# A nanobody against an XRE family transcriptional regulator

The target was an XRE family transcriptional regulator from the Brucella/Ochrobactrum group, possibly a single domain of it.

Target sequence: MEILELLAINLRRIRVARGISQDDLALISGVERAYTGRLERGAMNPTVKTLAKLATALECSVADFFAEPDEEALLRNNLRPGRRGQTDIKE

Starting nanobody: QVQLQESGGGLVQAGGSLRLSCAASGRTLSGNAVGWYRQAPGKERELVATITPRGITGYADSVRGRFTIARDNAKNTVYLQMNSLNPEDTAVYYCNARLVPGGDEDILDYWGQGTQVTVSS

In silico complex, binder last:
């Protein structure tokens, strides 16, 4: 597995486990929303400092972003946005 | 079904304070991330403050140090304390609750109807 794919899978897994959106993660970590979205698509090669900001916001270690996913986690992680919602608010 | 009701908006002079409330009915918010968004006329809606189920808070740079988000699970309510208000804070403020996905990626968002905040110079 490519290292950026591994990062994307773990970042999404941990974020979803914490119950927060990509918007929430951006606001808490100070990393741009578009940047975090690209990370979860495997499209960005981040700095170690960026990983540290994300780990702090998610209350995990940078090492957790490189944990080996199990086979079921790979099948469940289709790189969808972490949010799909019904809203009663107009534009 | 979650229904969210914002309150606490109004007209205030620059330098003043307001406290917004987002009260939920139909379901508890304790397991949900809750955010405050605002939208000024002609601008995109922006997330200004969030509080996670674990109690971690985040703030937009434009409001950091002036706004404080807090959760009162006993009252099923999330508050936004807004201090040192300036005219650029004028907007409709919306609270938003995000359901925690159970390992599935179908997160449902719930929005209130919004409350107007107007800061006069």
């Amino acid at each position: 597995m490519e290292i950026l794919e591994l990062l994307a899978i773990n970042l999404r897994r941990i974020r979803v486990a914490r119950g927060i959106s990509q918007d929430d993660l951006a606001l808490i970590s100070g990393v741009e929303r578009a940047y975090t979205g690209r990370l979860e698509r495997g499209a960005m090669n981040p700095t170690v400092k960026t990983l540290a900001k994300l780990a702090t916001a998610l209350e995990c270690s940078v090492a957790d972003f490189f944990a080996e996913p199990d086979e079921e986690a790979l099948l469940r992680n289709n790189l969808r946005p972490g949010r799909r919602g019904q809203t009663d608010i107009k534009e | 079904q979650v229904q969210l009701q914002e309150s606490g908006g109004g007209l205030v002079q620059a330098g003043g304070s307001l406290r917004l409330s987002c009260a939920a009915s139909g379901r508890t918010l304790s397991g949900n991330a809750v955010g405050w968004y605002r939208q000024a006329p002609g601008k995109e809606r922006e997330l200004v403050a969030t509080i996670t189920p674990r109690g971690i808070t985040g703030y937009a740079d434009s409001v950091r140090g002036r706004f404080t988000i807090a959760r009162d699970n006993a009252k099923n309510t999330v508050y936004l304390q807004m201090n040192s208000l300036n005219p650029e804070d004028t907007a409709v403020y919306y609270c938003n609750a995000r359901l925690v996905p159970g390992g599935d990626e179908d997160i449902l968002d719930y929005w209130g109807q919004g409350t107007q905040v107007t800061v006069s110079s």

Positions are numbered sequentially along each chain, not by an antibody scheme. All structures and binding changes came from computation, not laboratory measurement.

The starting nanobody sat against the target's I20 loop and the following helix. Its framework Y37 hydrogen-bonded to target D23, and L47 lay against target D23 and L27. In CDR2, T50 hydrogen-bonded to target D24, while T50, T52 and I56 covered target I20, L27 and I28. Binder R54 paired with target E59 but lay near the like-charged R18. In CDR3, R98 and E105 formed salt bridges with target D24 and R12, respectively.

Every swap was made in the nanobody, on the best design so far, called the template.

## 1. Positions 50, 53, 101 and 109

T to H at position 50, P to K at 53, P to K at 101 and D to N at 109 were predicted to be severely damaging. No reliable pose emerged. T50 had fitted against target D24, L27 and I28, where an imidazole may be too bulky, although losing either proline could also have mattered.

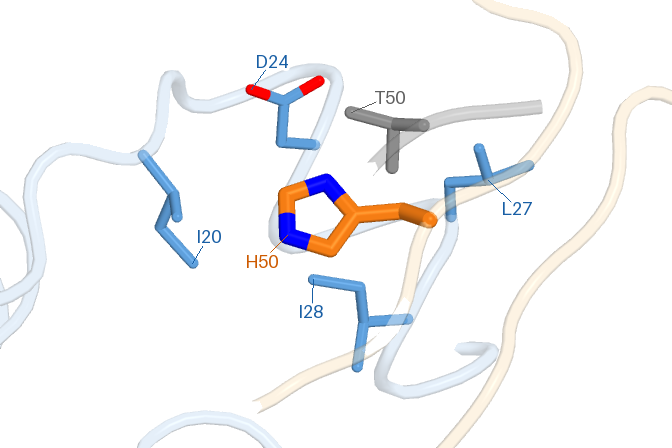
T to H at 50 near target I20, D24, L27 and I28, with the old side chain gray, the new orange and target residues blue. The close-ups each come from a single predicted structure, whose polar contacts are dashed; only those that persist from model to model count as bonds in the text.

## 2. Positions 57 and 106

T to R at position 57 and D to W at 106 were predicted to be tolerated, with little net change. Residue 57 still only grazed target I28. W106 gained packing against target R84, perhaps offset by the loss of E105's salt bridge to target R12. The template was kept.

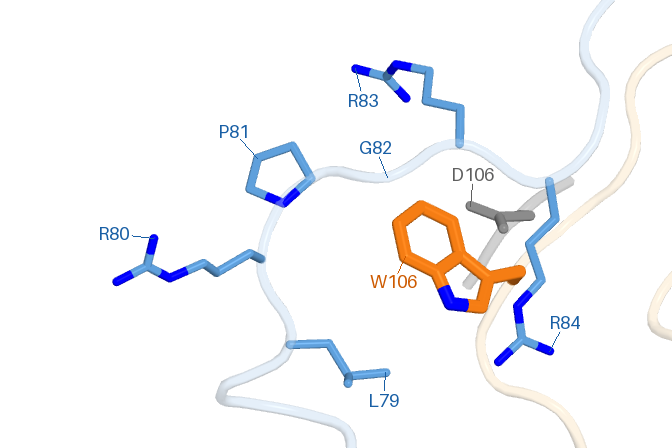
D to W at 106 beside target L79 through R84.

## 3. Positions 59 and 108

Binding was predicted to weaken with Y to F at position 59 and L to T at 108. Residue 59 brushed target L27 before and after, and 108 stayed uninvolved, so their own contacts offered no explanation. The pose shifted, bringing I107 onto target V16 but costing R98 its hydrogen bond to target S21.

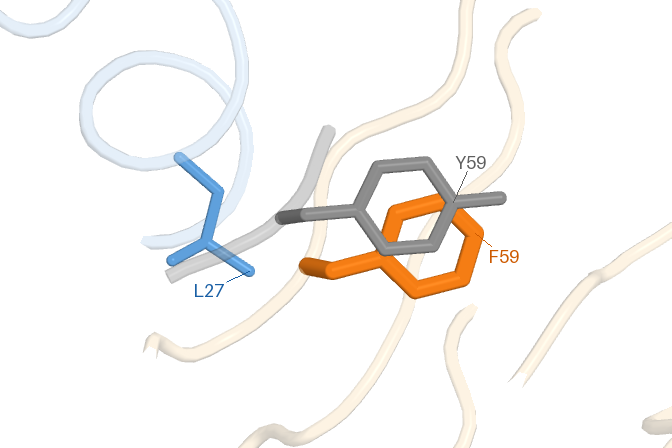
Y to F at 59 beside target L27.

## 4. Positions 58, 59, 109 and 110

This variant combined G to L at position 58, Y to D at 59, D to K at 109 and Y to K at 110, and was expected to hurt badly. It had no dependable pose. G58 and Y59 had bordered target L27, where added bulk at 58 or a charge at 59 may have fitted poorly.

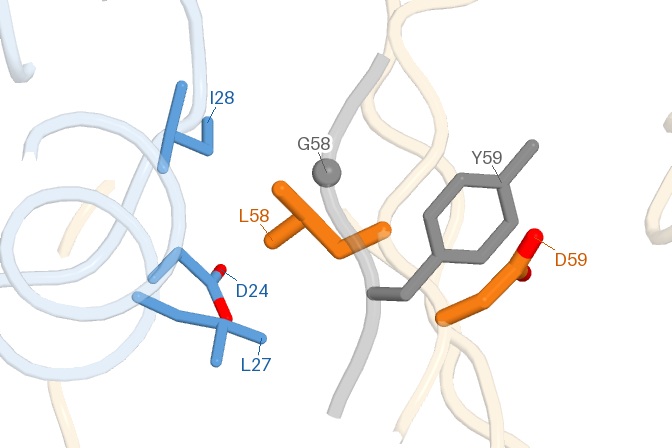
G to L at 58 and Y to D at 59 near target D24, L27 and I28.

## 5. Positions 105, 107, 108 and 110

E to W at position 105, I to E at 107, L to W at 108 and Y to S at 110 left predicted binding about level. The pose moved, and none of the new residues held a lasting contact. E105's salt bridge to target R12 therefore seemed dispensable. The template stayed.

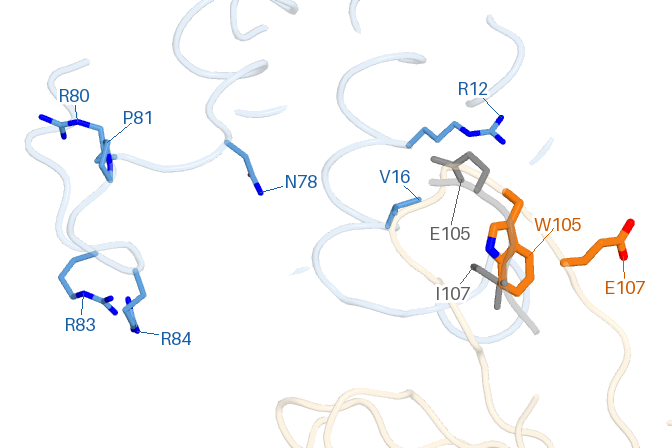
E to W at 105 and I to E at 107 near target R12, V16 and R80.

## 6. Positions 54, 104, 107 and 109

R to Q at position 54, D to V at 104, I to V at 107 and D to E at 109 were predicted to strengthen binding greatly. Q54 gave up the salt bridge to target E59, but removed the like-charge pairing with target R18 and hydrogen-bonded to its backbone. V107 settled on target G19, I20 and S21, whereas I107 had made no stable contact. V104 and E109 only skimmed the target.

Binder D106 gained salt bridges to target R12 and R15, while E105 lost its bridge and R98 its hydrogen bond to target S21. Better charge matching and loop packing plausibly both contributed, though no swap was isolated. This variant became the template.

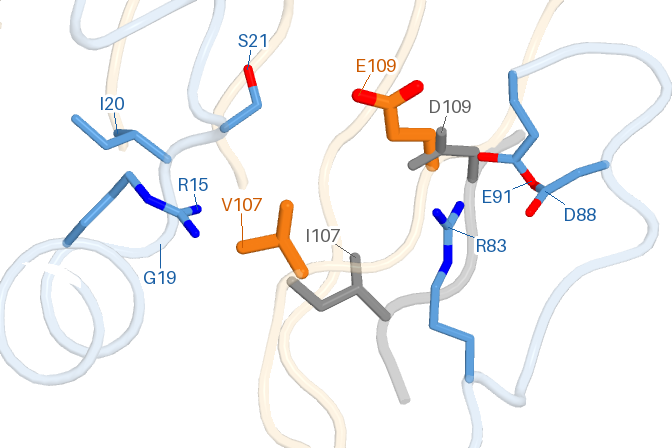
I to V at 107 and D to E at 109 near target R15, G19, I20 and S21.

## 7. Positions 32 and 110

N to V at position 32, in CDR1, and Y to R at 110 were predicted to improve binding. Neither position held a steady target contact before or after, suggesting an indirect effect. The pose shifted, packing R98 against target S21 but also bringing E109 near the like-charged target D23. Both swaps were carried into the new template.

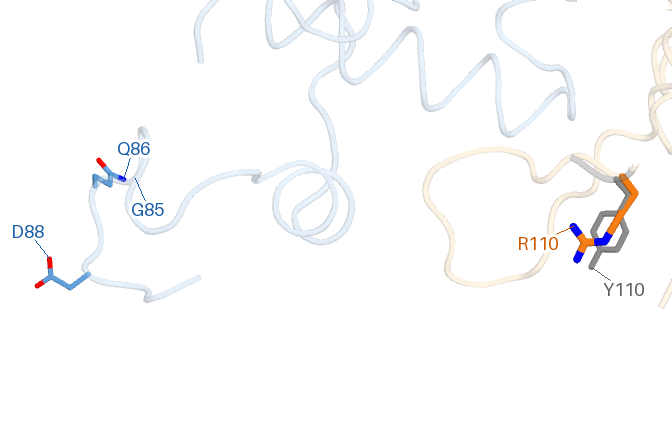
Y to R at 110 near target G85, Q86 and D88.

## 8. Positions 53, 59, 98 and 100

A large loss of binding was predicted for P to K at position 53, Y to A at 59, R to N at 98 and V to L at 100. The pose became uncertain. Neutral asparagine could not replace R98's salt bridge to target D24, and leucine may have crowded target G19, where V100 had rested.

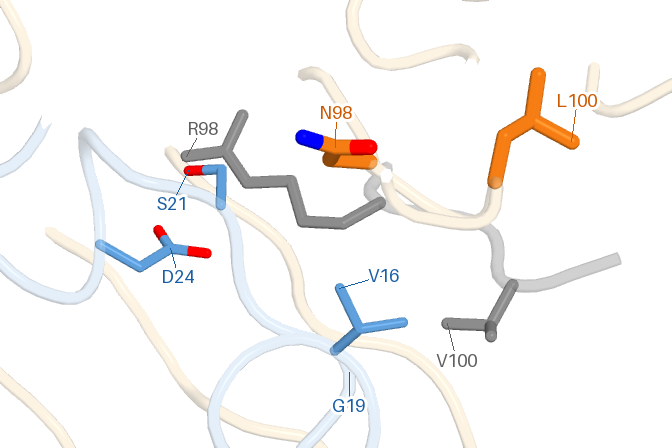
R to N at 98 and V to L at 100, laid onto the template's pose near target V16, G19, S21 and D24.

## 9. Positions 50, 52, 105 and 107

T to F at position 50, T to R at 52, E to D at 105 and V to N at 107 were predicted to impair binding sharply, leaving no credible pose. The threonines had lain against target I20, L27 and I28, so larger replacements may have clashed. Asparagine also put a polar group where V107 had packed.

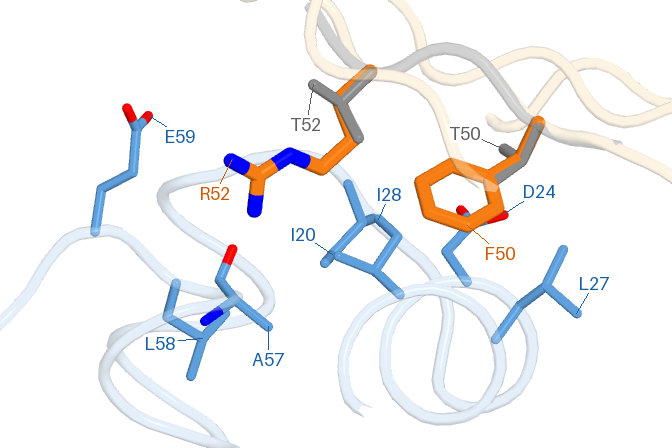
T to F at 50 and T to R at 52, laid onto the template's pose near target I20, D24, L27 and I28.

## 10. Positions 58 and 106

G to E at position 58 with D to L at 106 was expected to hurt greatly. No trustworthy placement was found. Leucine could not keep D106's salt bridge to target R15, a contact absent when tryptophan was tolerated there. Glutamate added bulk and charge beside target L27 and I28.

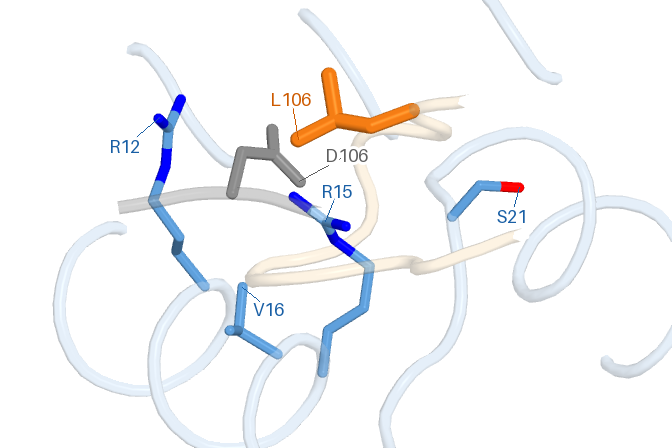
D to L at 106, laid onto the template's pose near target R12, R15 and V16.

## 11. Positions 98 and 107

R to L at position 98 and V to T at 107 were predicted to be highly damaging, and the pose was unresolved. Leucine offered no charge for target D24. Threonine kept valine's shape but added a hydroxyl, possibly unwelcome against the target's I20 loop.

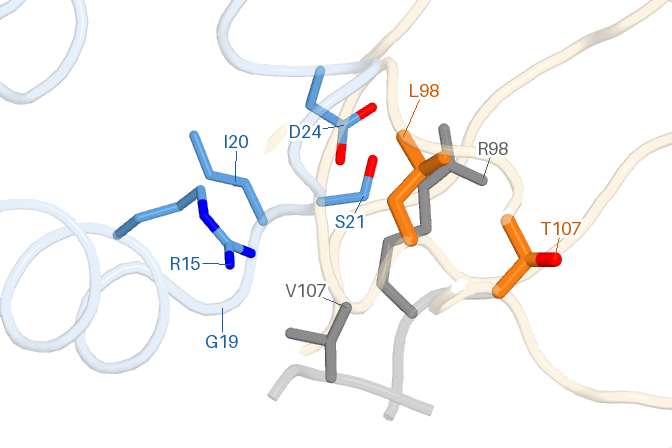
R to L at 98 and V to T at 107, laid onto the template's pose near target G19, I20, S21 and D24.

## 12. Positions 98 and 106

With R to S at position 98 and D to H at 106, predicted binding weakened drastically. The variant found no settled pose, plausibly because it removed the binder's charged partners for both target D24 and R15.

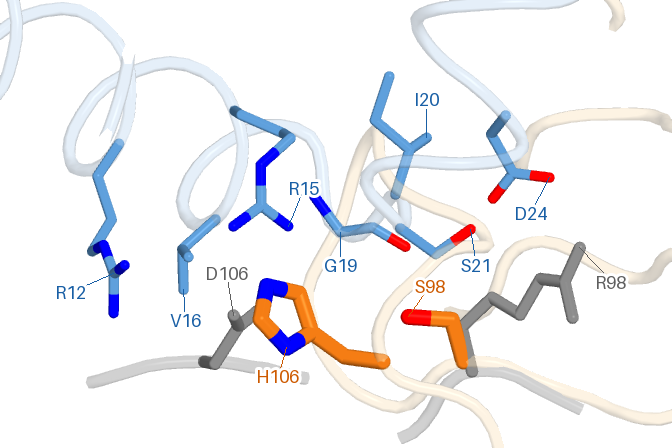
D to H at 106 and R to S at 98, laid onto the template's pose near target R15, S21 and D24.

## 13. Positions 58 and 104

G to D at position 58 and V to H at 104 were predicted to impair binding severely, with no reliable pose. V104 had only grazed target R76, and G58 target L27 and I28. Such light contacts explained little, though position 58 may have lacked room for a side chain.

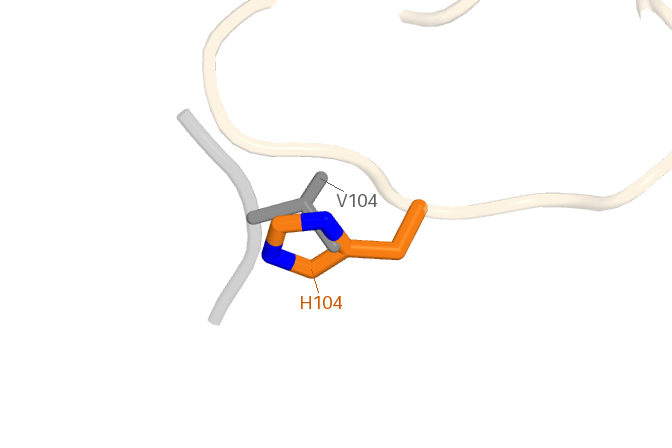
V to H at 104, laid onto the template's pose, with no target residue close enough to draw.

## 14. Positions 53 and 106

P to S at position 53 and D to L at 106 were expected to hurt considerably. Again the placement was uncertain. Leucine removed the charge facing target R15, while serine may have loosened CDR2 beside target R18, G19 and I20.

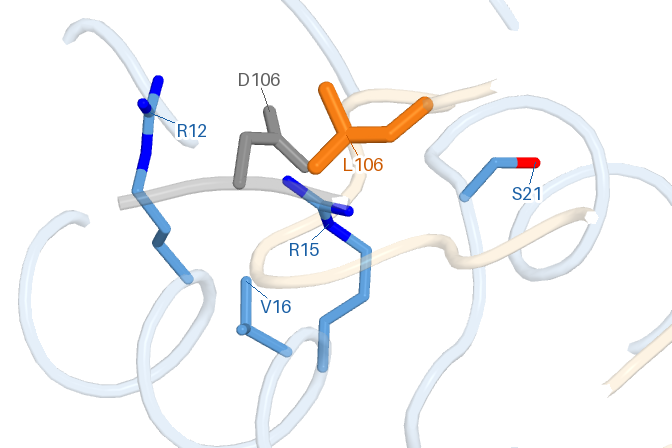
D to L at 106, laid onto the template's pose near target R12, R15 and V16.

## 15. Positions 107 and 109

V to F at position 107 and E to L at 109 were predicted to weaken binding greatly. The pose shifted, F107 did not retain valine's packing on target G19 through S21, and Y37 lost its hydrogen bond to target D23. The ring was probably too large, and removing E109's charge near target D23 did not compensate.

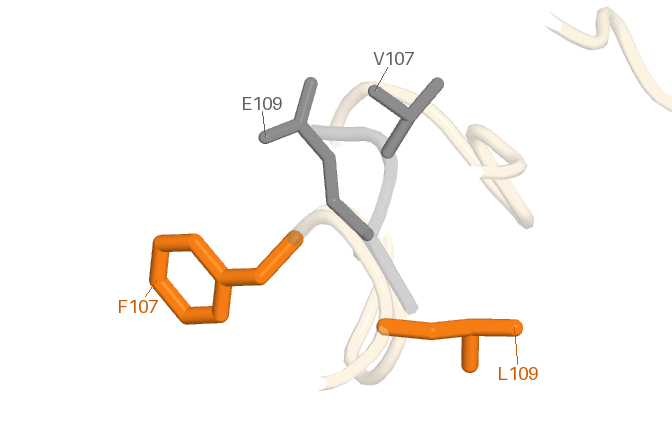
V to F at 107 and E to L at 109, with the old binder laid onto the new pose and no target residue close enough to draw.

## 16. Positions 58, 59, 103 and 107

Heavy damage was predicted for G to F at position 58, Y to D at 59, G to S at 103 and V to L at 107. No dependable pose remained. Phenylalanine may have crowded target L27 and I28, and leucine may have overfilled valine's place on the target's I20 loop.

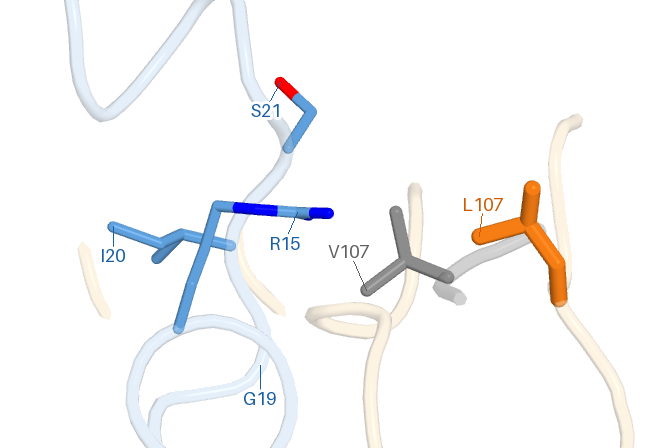
V to L at 107, laid onto the template's pose near target R15, G19, I20 and S21.

## 17. Positions 33 and 54

A to P at position 33 and Q to I at 54 were predicted to be very damaging, leaving the pose in doubt. Isoleucine lacked the amide with which Q54 had bonded to the backbone of target R18. Proline may have distorted CDR1 near target G19, I20 and D24.

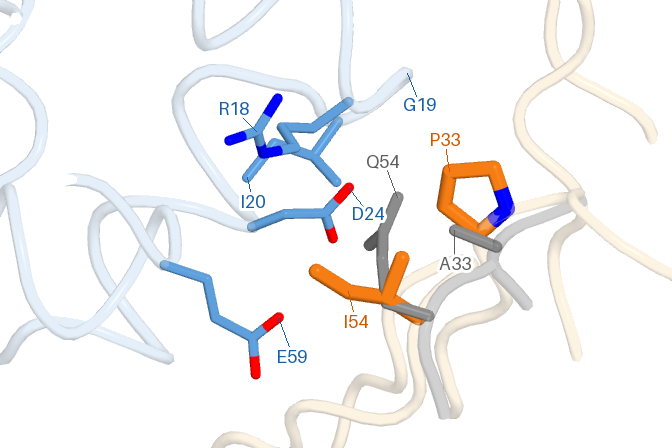
A to P at 33 and Q to I at 54 near target R18, G19, I20 and D24.

## The final design and what the target favors

Variant 7 was the best overall, with a confidently modelled interface and far stronger predicted binding than the start. It carried V32, Q54, V104, V107, E109 and R110.

Final nanobody: QVQLQESGGGLVQAGGSLRLSCAASGRTLSGVAVGWYRQAPGKERELVATITPQGITGYADSVRGRFTIARDNAKNTVYLQMNSLNPEDTAVYYCNARLVPGGVEDVLERWGQGTQVTVSS

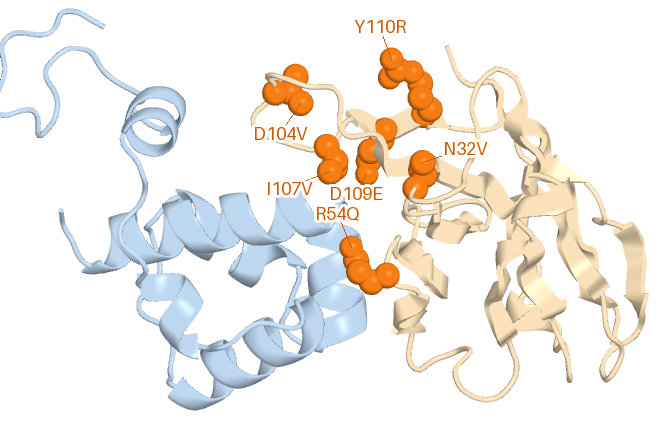
The final complex, with the target pale blue, the binder pale orange and side chains changed from the start as orange spheres.

Because swaps always came in groups, single-position preferences remain inferences. The predictions favored a positive residue at binder position 98 for target D24, a negative one at 106 for target R15, and a neutral hydrogen-bonding residue at 54 beside target R18. They favored compact valines at 100 and 107 on the target's G19 to S21 loop. Binder Y37, L47, T50, T52 and I56 carried the rest of the interface, hydrogen-bonding to target D23 and D24 and covering its hydrophobic I20, L27 and I28.

The predictions argued against enlarging binder T50, T52 or G58, replacing P53 or Y59, putting bulkier or polar residues at 107, and removing the charges at 98 and 106 once both were paired.